The starting design is a 113-residue nanobody modelled against a PqqD family protein from Parasphingorhabdus sp. Both chains are numbered sequentially, without an antibody numbering scheme.

Target: MQLSGSSKLMHSEDVIFSEIDGETILMDGDLEHYYGMEPVSTEIWKLMNAEISFDGLISQLVKIYEISAEQCKEDITPFLQKLYDRKMIVVAE

Starting design: QVQLQESGGGLVQAGGSLRLSCAASGNTFGINNLGWYRQAPGKEREFVAAITYYGRTNYADSVKGRFTISRDNAKNTVYLQMNSLKPEDTAVYYCASLFLDYWGQGTQVTVSS

Backbone model:
């Protein structure tokens, strides 16, 4: 995945997810596995409910968690990469 | 980066019990499901049990009713209580955050007849 500040992030049409008792559950496309999201991952997932730029996502998260933009990028890029690799998000330039 | 450290493995008689622990340390962001997998010699790694951050559990059929997974989010630690152990449970047990593809080094469980 190549990601720039202007890259657009959103949920894949193929992803199945639900919110059950405050827990966001993601299922992969073959429904053999599911992932329950911890609170920060849940916030990131929800911020992508509508299309958002990478810079926009970083901007929202630094307000919530009081961290630098650089630290935020470092922390979340591996997570976004895994979502992309698992076809749970799409990235457009 | 996350480190996963298993403990609690060992040698036990059939019918006995063991409790495994898996402590997560480092940057805990993105640790979602934590689970236990096992691999016996000459076999593929197989799923044992998993637990979500909020405590929703899932078990392989071969361990239902005998094994119980739990977690303590304040300690970032997951436990596997293994009761009524059988020789077929002999394996290296791995803790994993499967979503992030982080794996521990494994702990040996050996069940003697």
């Amino acid at each position: 995945m190549q990601l720039s500040g202007s890259s657009k992030l959103m949920h894949s049409e193929d992803v199945i997810f639900s919110e059950i008792d405050g827990e966001t559950i993601l299922m992969d496309g073959d429904l053999e596995h599911y992932y329950g999201m911890e609170p920060v991952s849940t916030e990131i997932w929800k911020l992508m409910n509508a299309e958002i730029s990478f810079d926009g996502l970083i901007s929202q998260l630094v307000k919530i968690y009081e961290i630098s933009a650089e630290q935020c990028k470092e922390d979340i890029t591996p997570f976004l990469q895994k979502l992309y690799d698992r076809k749970m998000i799409v990235v457009a330039e | 980066q996350v480190q996963l450290q298993e403990s609690g493995g060992g040698l036990v008689q059939a019918g006995g019990s063991l409790r495994l622990s898996c402590a997560a340390s480092g940057n805990t962001f993105g640790i979602n499901n934590l689970g236990w997998y096992r691999q016996a010699p000459g076999k593929e790694r197989e799923f044992v049990a998993a637990i979500t951050y909020y405590g929703r559990t899932n078990y392989a059929d071969s361990v239902k009713g005998r094994f119980t997974i739990s977690r303590d989010n304040a300690k970032n630690t997951v436990y596997l209580q293994m009761n009524s152990l059988k020789p077929e449970d002999t394996a290296v047990y791995y803790c994993a955050s499967l979503f992030l593809d982080y794996w521990g080094q494994g702990t040996q469980v050996t069940v003697s007849s």

The binder's CDR1 places F29 among target helix residues V40, I44, D75 and F79, then follows the strand and loop from target Y34 to E38 through hydrogen bonds. CDR2 gathers around target E23, and CDR3 sets F99 between the target's Y35 strand and the helix carrying F79, K82, L83 and R86. All structures and effects described here are model predictions, plausible but untested by experiment.

The first variant combines F29L and F99H, and the modelled interface deteriorates relative to the starting design, which serves as the reference. Leucine offers less surface to the target helices than F29, while histidine puts a smaller, polar ring beside target Y35, F79 and L83. Either could loosen the packing, but the variant has no reliable pose in which to check.

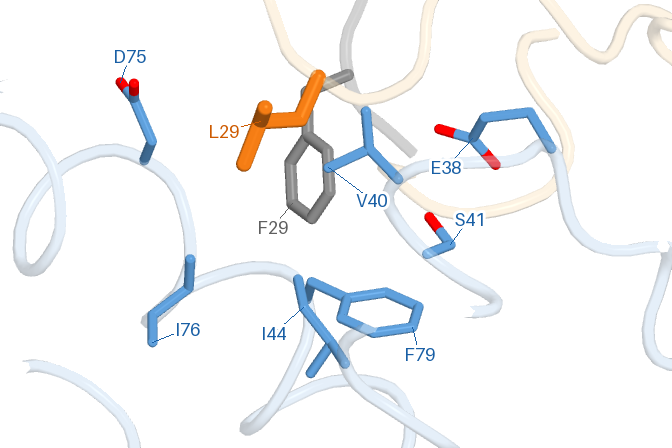
F29L near target V40, I44, D75 and F79, with the old side chain in gray, the new one in orange and target residues in blue. Throughout, dashed lines are the polar contacts of just the one model drawn; the text counts only contacts that most of the models share.

Y54F with F99A is computed to be unfavorable. Binder Y54, which lies against target E23, loses only its hydroxyl, whereas position 99 loses its whole ring. The binder's placement becomes uncertain, and the vacated space by target F79 and L83 is the likelier cause.

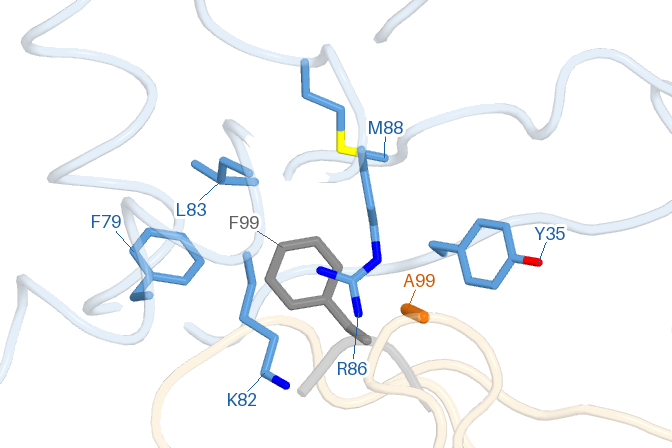
F99A with target Y35, F79, L83 and R86.

With I31F and N32P in CDR1, the modelled interface deteriorates and the pose is unresolved. Binder I31 only grazes target E38, but N32 hydrogen-bonds to that residue's backbone. Proline cannot donate a hydrogen bond and restricts the loop, although the added bulk at 31 may also matter.

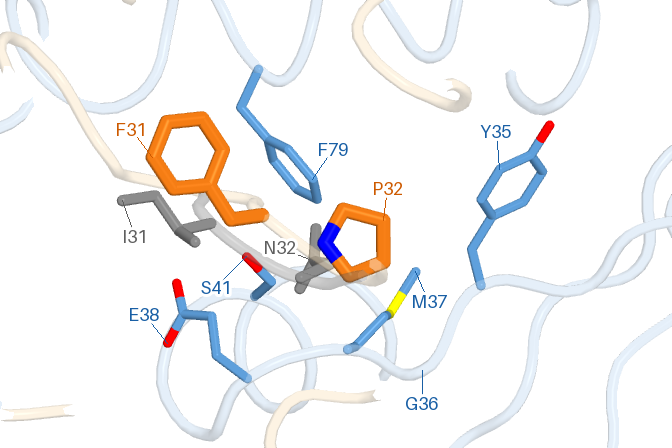
N32P and I31F with target G36, M37 and E38.

Pairing Y54N with F99I is also computed to be unfavorable. Asparagine removes the ring lying against target E23. Isoleucine keeps position 99 hydrophobic but lacks the flat face that meets target Y35 and F79. No dependable arrangement of the complex emerges.

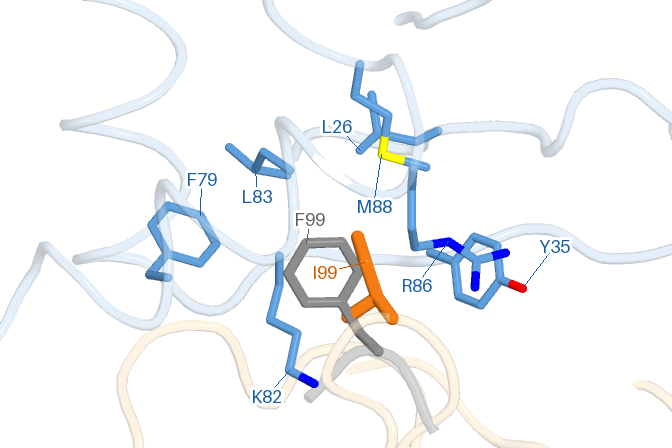
F99I with target Y35, F79, L83 and R86.

When F99I is accompanied by Y54F, the modelled interface again deteriorates, without a settled pose. Keeping a ring beside target E23 does not rescue the design, which suggests that a branched aliphatic side chain is a poor substitute for binder F99.

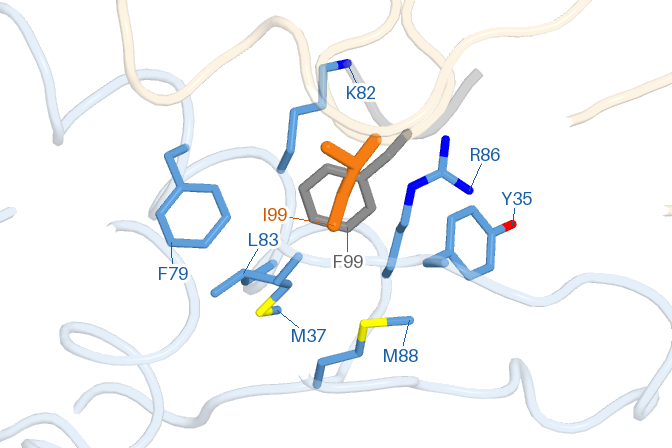
F99I with target Y35, M37, F79 and L83.

N27Y and T52N together are computed to be unfavorable. Binder N27 skims target D75, while T52 in CDR2 hydrogen-bonds to target E23 and rests on G36. Both replacements are larger and could crowd these sites, but the docking is too uncertain to tell.

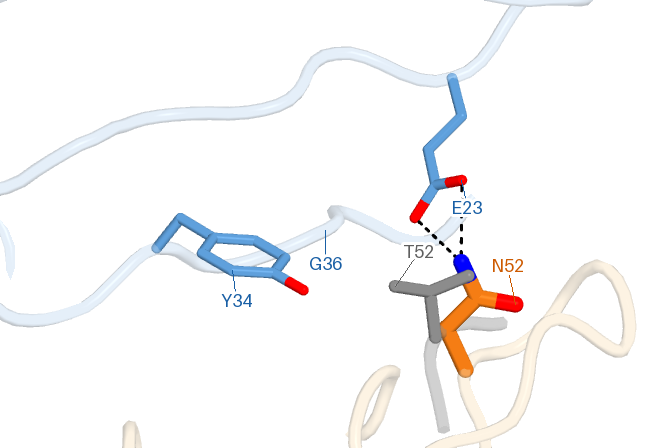
T52N with target E23, Y34 and G36.

The variant carrying N32R and F99E sees its modelled interface deteriorate. Arginine brings a long, charged chain to where N32 fits against target G36 and M37. Glutamate might complement target K82 and R86, but it also puts a charge beside hydrophobic F79 and L83. The model cannot place this binder convincingly.

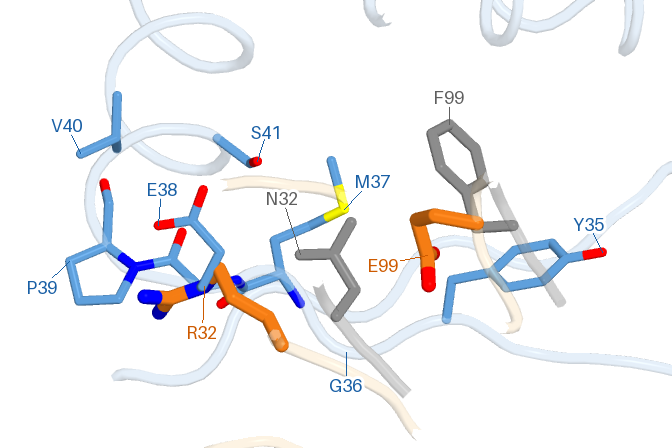
F99E and N32R near target Y35, G36, M37 and E38, with the variant overlaid on the earlier design's pose.

With F29V and N33D, the modelled interface improves, and this variant becomes the reference. Valine keeps contact with target V40, D75 and F79 but no longer reaches I44 or I76. Binder D33 only brushes target G36, giving up the hydrogen bonds N33 made to the Y34 and G36 backbone, and binder T52 loses its bond to target E23. In exchange, binder N27 bonds to the backbone of target D75, and the binder's G30 backbone bonds to target S41. The smaller residue at 29 may let CDR1 settle more closely, though neither mutation is tested alone.

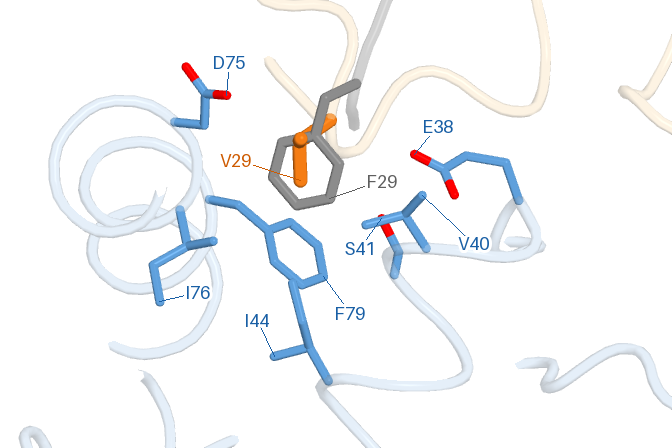
F29V with target V40, S41, I44, D75 and F79.

Against this reference, N32D with F99Q is computed to be strongly unfavorable, leaving no trustworthy pose. Binder N32 now hydrogen-bonds to the target G36 backbone, and aspartate lacks its donor group. Glutamine brings a polar amide into the F99 site, where the ring now also touches target M88.

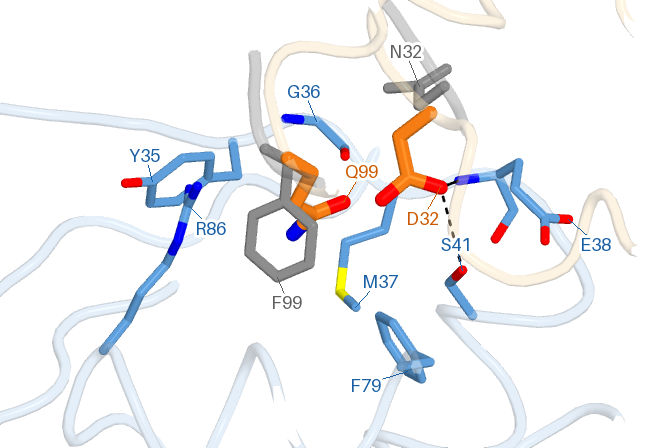
F99Q and N32D with target Y35, G36, M37 and F79.

G30K plus F99E makes the modelled interface deteriorate sharply. Binder G30 uses its backbone to bond to target E38 and S41, and lysine could disturb that close approach. Because F99 is again exchanged for a charge and the pose is indeterminate, lysine's own effect is unknown.

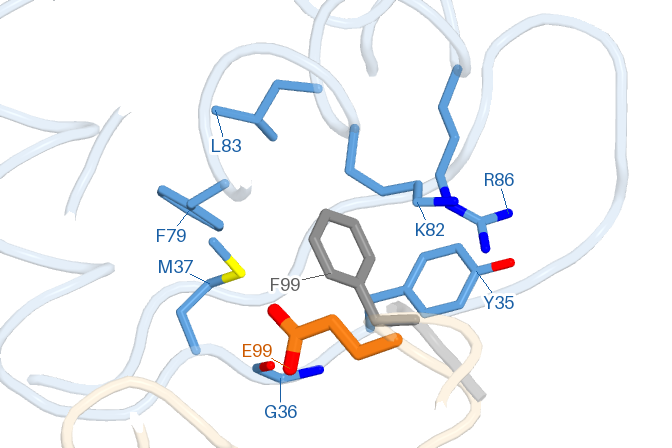
F99E near target Y35, F79, K82 and R86, with the variant superposed on the earlier design's pose.

G30L with F99Q is likewise computed to be highly unfavorable, with no clear binding mode. Leucine adds hydrophobic bulk beside target E38 and S41, while glutamine removes the ring from between target Y35 and L83. The latter change could account for the result without any penalty at position 30.

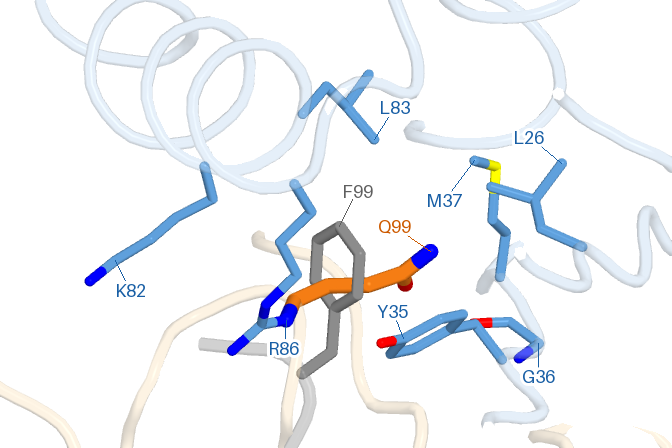
F99Q with target Y35, M37, L83 and R86.

The modelled interface of the I31V and Y53D variant deteriorates markedly, and its placement is unreliable. Valine trims a side chain that has little target contact. Aspartate replaces a CDR2 ring resting on target E38 and P39, so lost packing and repulsion from E38 are the more plausible explanation.

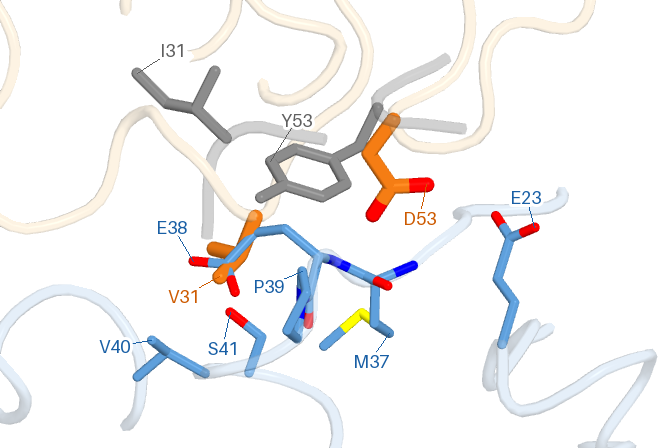
Y53D and I31V near target E23, E38 and P39, with the variant overlaid on the earlier design's pose.

T28S combined with F99V is computed to be very unfavorable. Serine removes one methyl group from a residue at the fringe of target E38. Valine is probably too short to span target Y35, F79 and L83 as F99 does, although no firm pose confirms this.

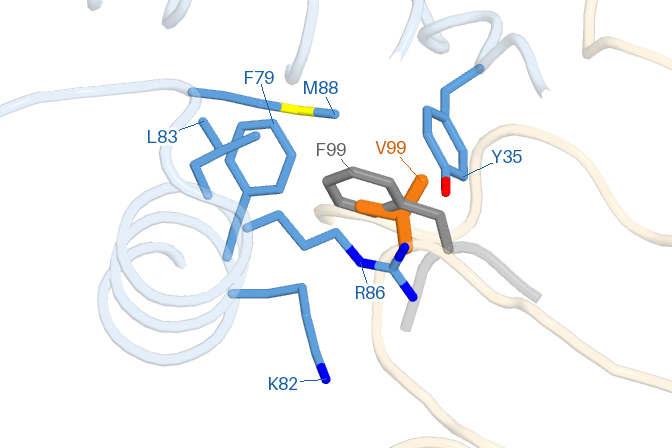
F99V with target Y35, F79, L83 and M88.

When D33S accompanies F99V, the modelled interface also deteriorates steeply and the pose remains undefined. Serine removes a charge from a residue only lightly touching target G36. The same outcome with different partner mutations points toward the shared loss of the F99 ring.

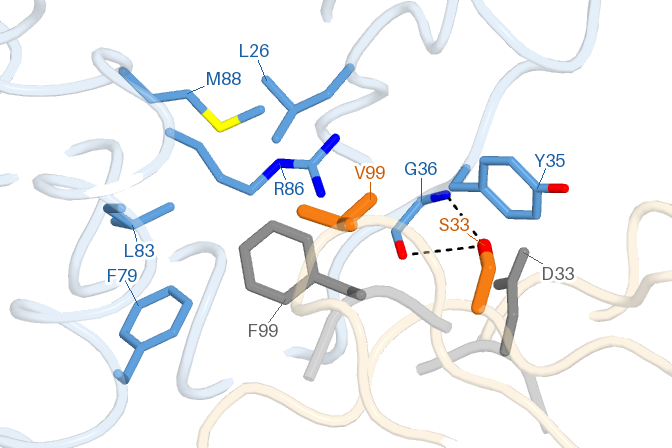
F99V and D33S with target Y35, G36, F79 and L83.

D33H with Y54I is computed to be unfavorable. Histidine reaches target Y34 and Y35 and hydrogen-bonds to the G36 backbone, and isoleucine preserves contact with target E23. Binder R56 gains packing on target I20 and a salt bridge to D21, while binder N32 trades packing on target G36 for Y35. These mostly added contacts do not explain the decline.

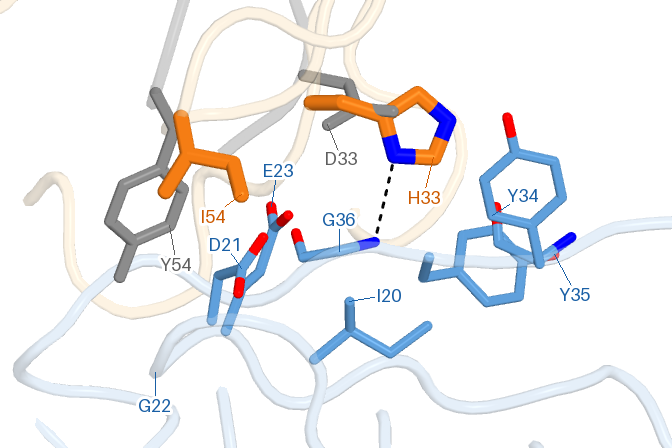
D33H and Y54I with target E23, Y34, Y35 and G36.

With I31Y and D101Q, the modelled interface deteriorates severely and cannot be positioned with confidence. The original residues make only glancing contact, I31 with target E38 and D101 in CDR3 with target K82. A bulky tyrosine or the loss of a negative charge near K82 could be responsible, but such slight contacts leave the size of the effect unexplained.

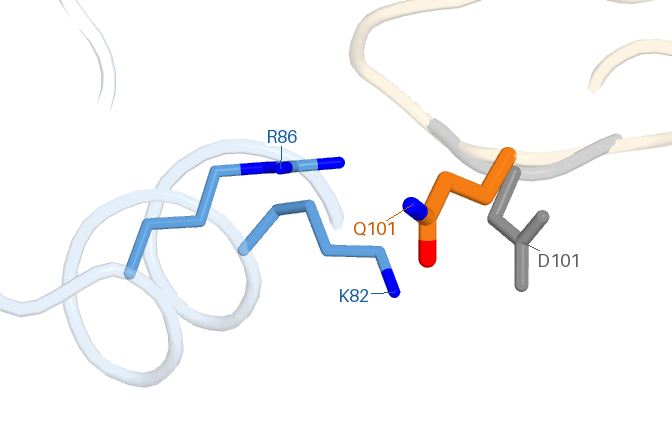
D101Q with target K82 and R86.

Y54D and L100Y are together computed to be strongly unfavorable. Aspartate places a negative charge beside target E23, and tyrosine enlarges a CDR3 residue that leans on target K82. Repulsion and crowding are both possible, and the ambiguous pose does not distinguish them.

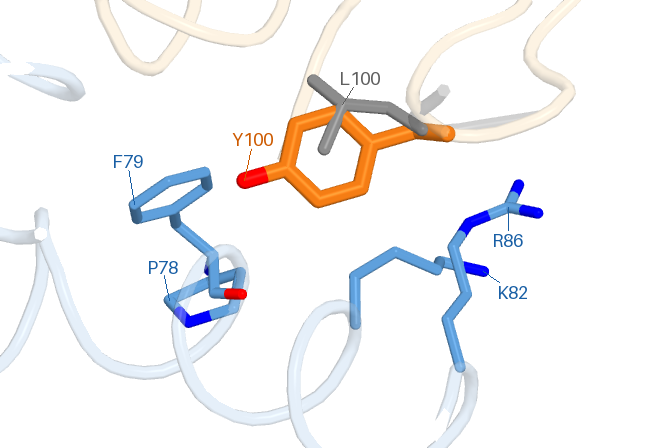
L100Y near target P78, F79 and K82, with the variant superposed on the earlier design's pose.

With G30M and N32G, the modelled interface improves, and both mutations pass into the reference. Position 30 gives up its backbone bonds to target E38 and S41, and methionine instead packs against target V40, S41, I44 and F79, while binder V29 loses V40 and F79. G32 loses the asparagine's bond to target G36, but binder D33 now rests on G36 and binder F99 reaches target M37. Binder N27 shifts its bond from the backbone of target D75 to the side chain. The gain could reflect methionine's packing, the room freed at 32, or both.

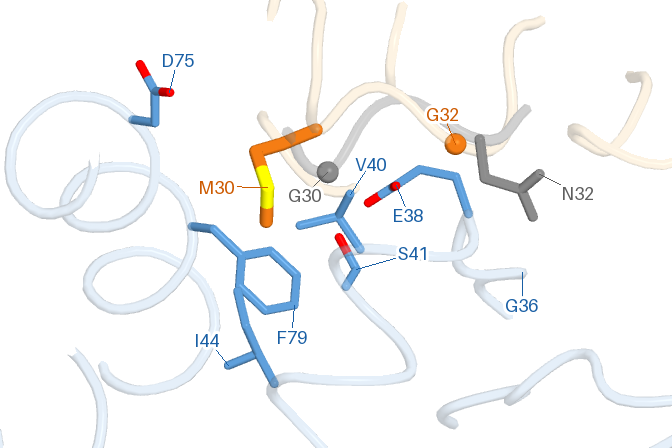
G30M and N32G with target G36, V40, S41, I44 and F79.

M30G with I31L is computed to be strongly favorable and becomes the reference. The restored glycine regains its backbone bonds to target E38 and S41, binder V29 returns to target V40 and F79, and binder N27 again bonds to the target D75 backbone. Binder Y54 loses contact with target P39, and binder L100 with target F79. L31, like isoleucine, only grazes target E38, so its contacts do not show what it contributes. Since the gain survives removal of methionine, that side chain is evidently dispensable; glycines at both 30 and 32 may help the loop follow the target surface.

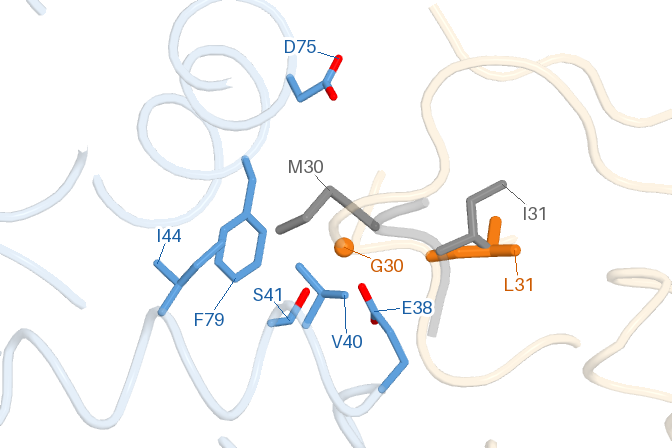
M30G and I31L with target E38, V40, S41 and F79.

This design is the best overall. It differs from the start by F29V, I31L, N32G and N33D, all in CDR1, and its confidently modelled interface is greatly improved.

Final design: QVQLQESGGGLVQAGGSLRLSCAASGNTVGLGDLGWYRQAPGKEREFVAAITYYGRTNYADSVKGRFTISRDNAKNTVYLQMNSLKPEDTAVYYCASLFLDYWGQGTQVTVSS

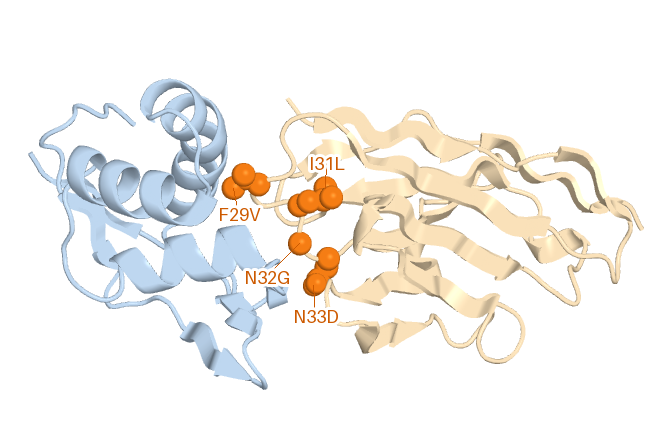
The final complex, with the target in pale blue, the binder in pale orange and side chains that differ from the start as orange spheres.

The predictions favor a binder that keeps phenylalanine at 99, packed among target Y35, M37, F79, K82, L83 and R86, with the backbone at binder 98 and 99 bonded to R86. Every variant with a smaller, polar or charged residue at 99 fares worse, although each also carries a second mutation.

In CDR1, they favor a compact loop with N27 at target D75, a small hydrophobic residue at 29 against target V40 and F79, and leucine at 31. Glycines at 30 and 32 present their backbone to target E38, and G30 also to S41. Binder D33 bonds to the target G36 backbone, though its charge lies near target E23 and is not shown to be a benefit in itself.

In CDR2, they favor tyrosine at 53 over target E38 and P39, tyrosine at 54 against target E23, and R56 in a salt bridge with E23. The changes to avoid, on this paired evidence, are loss of the F99 ring, acidic residues at 53 or 54, aromatic bulk at 31, and proline or charge at 32.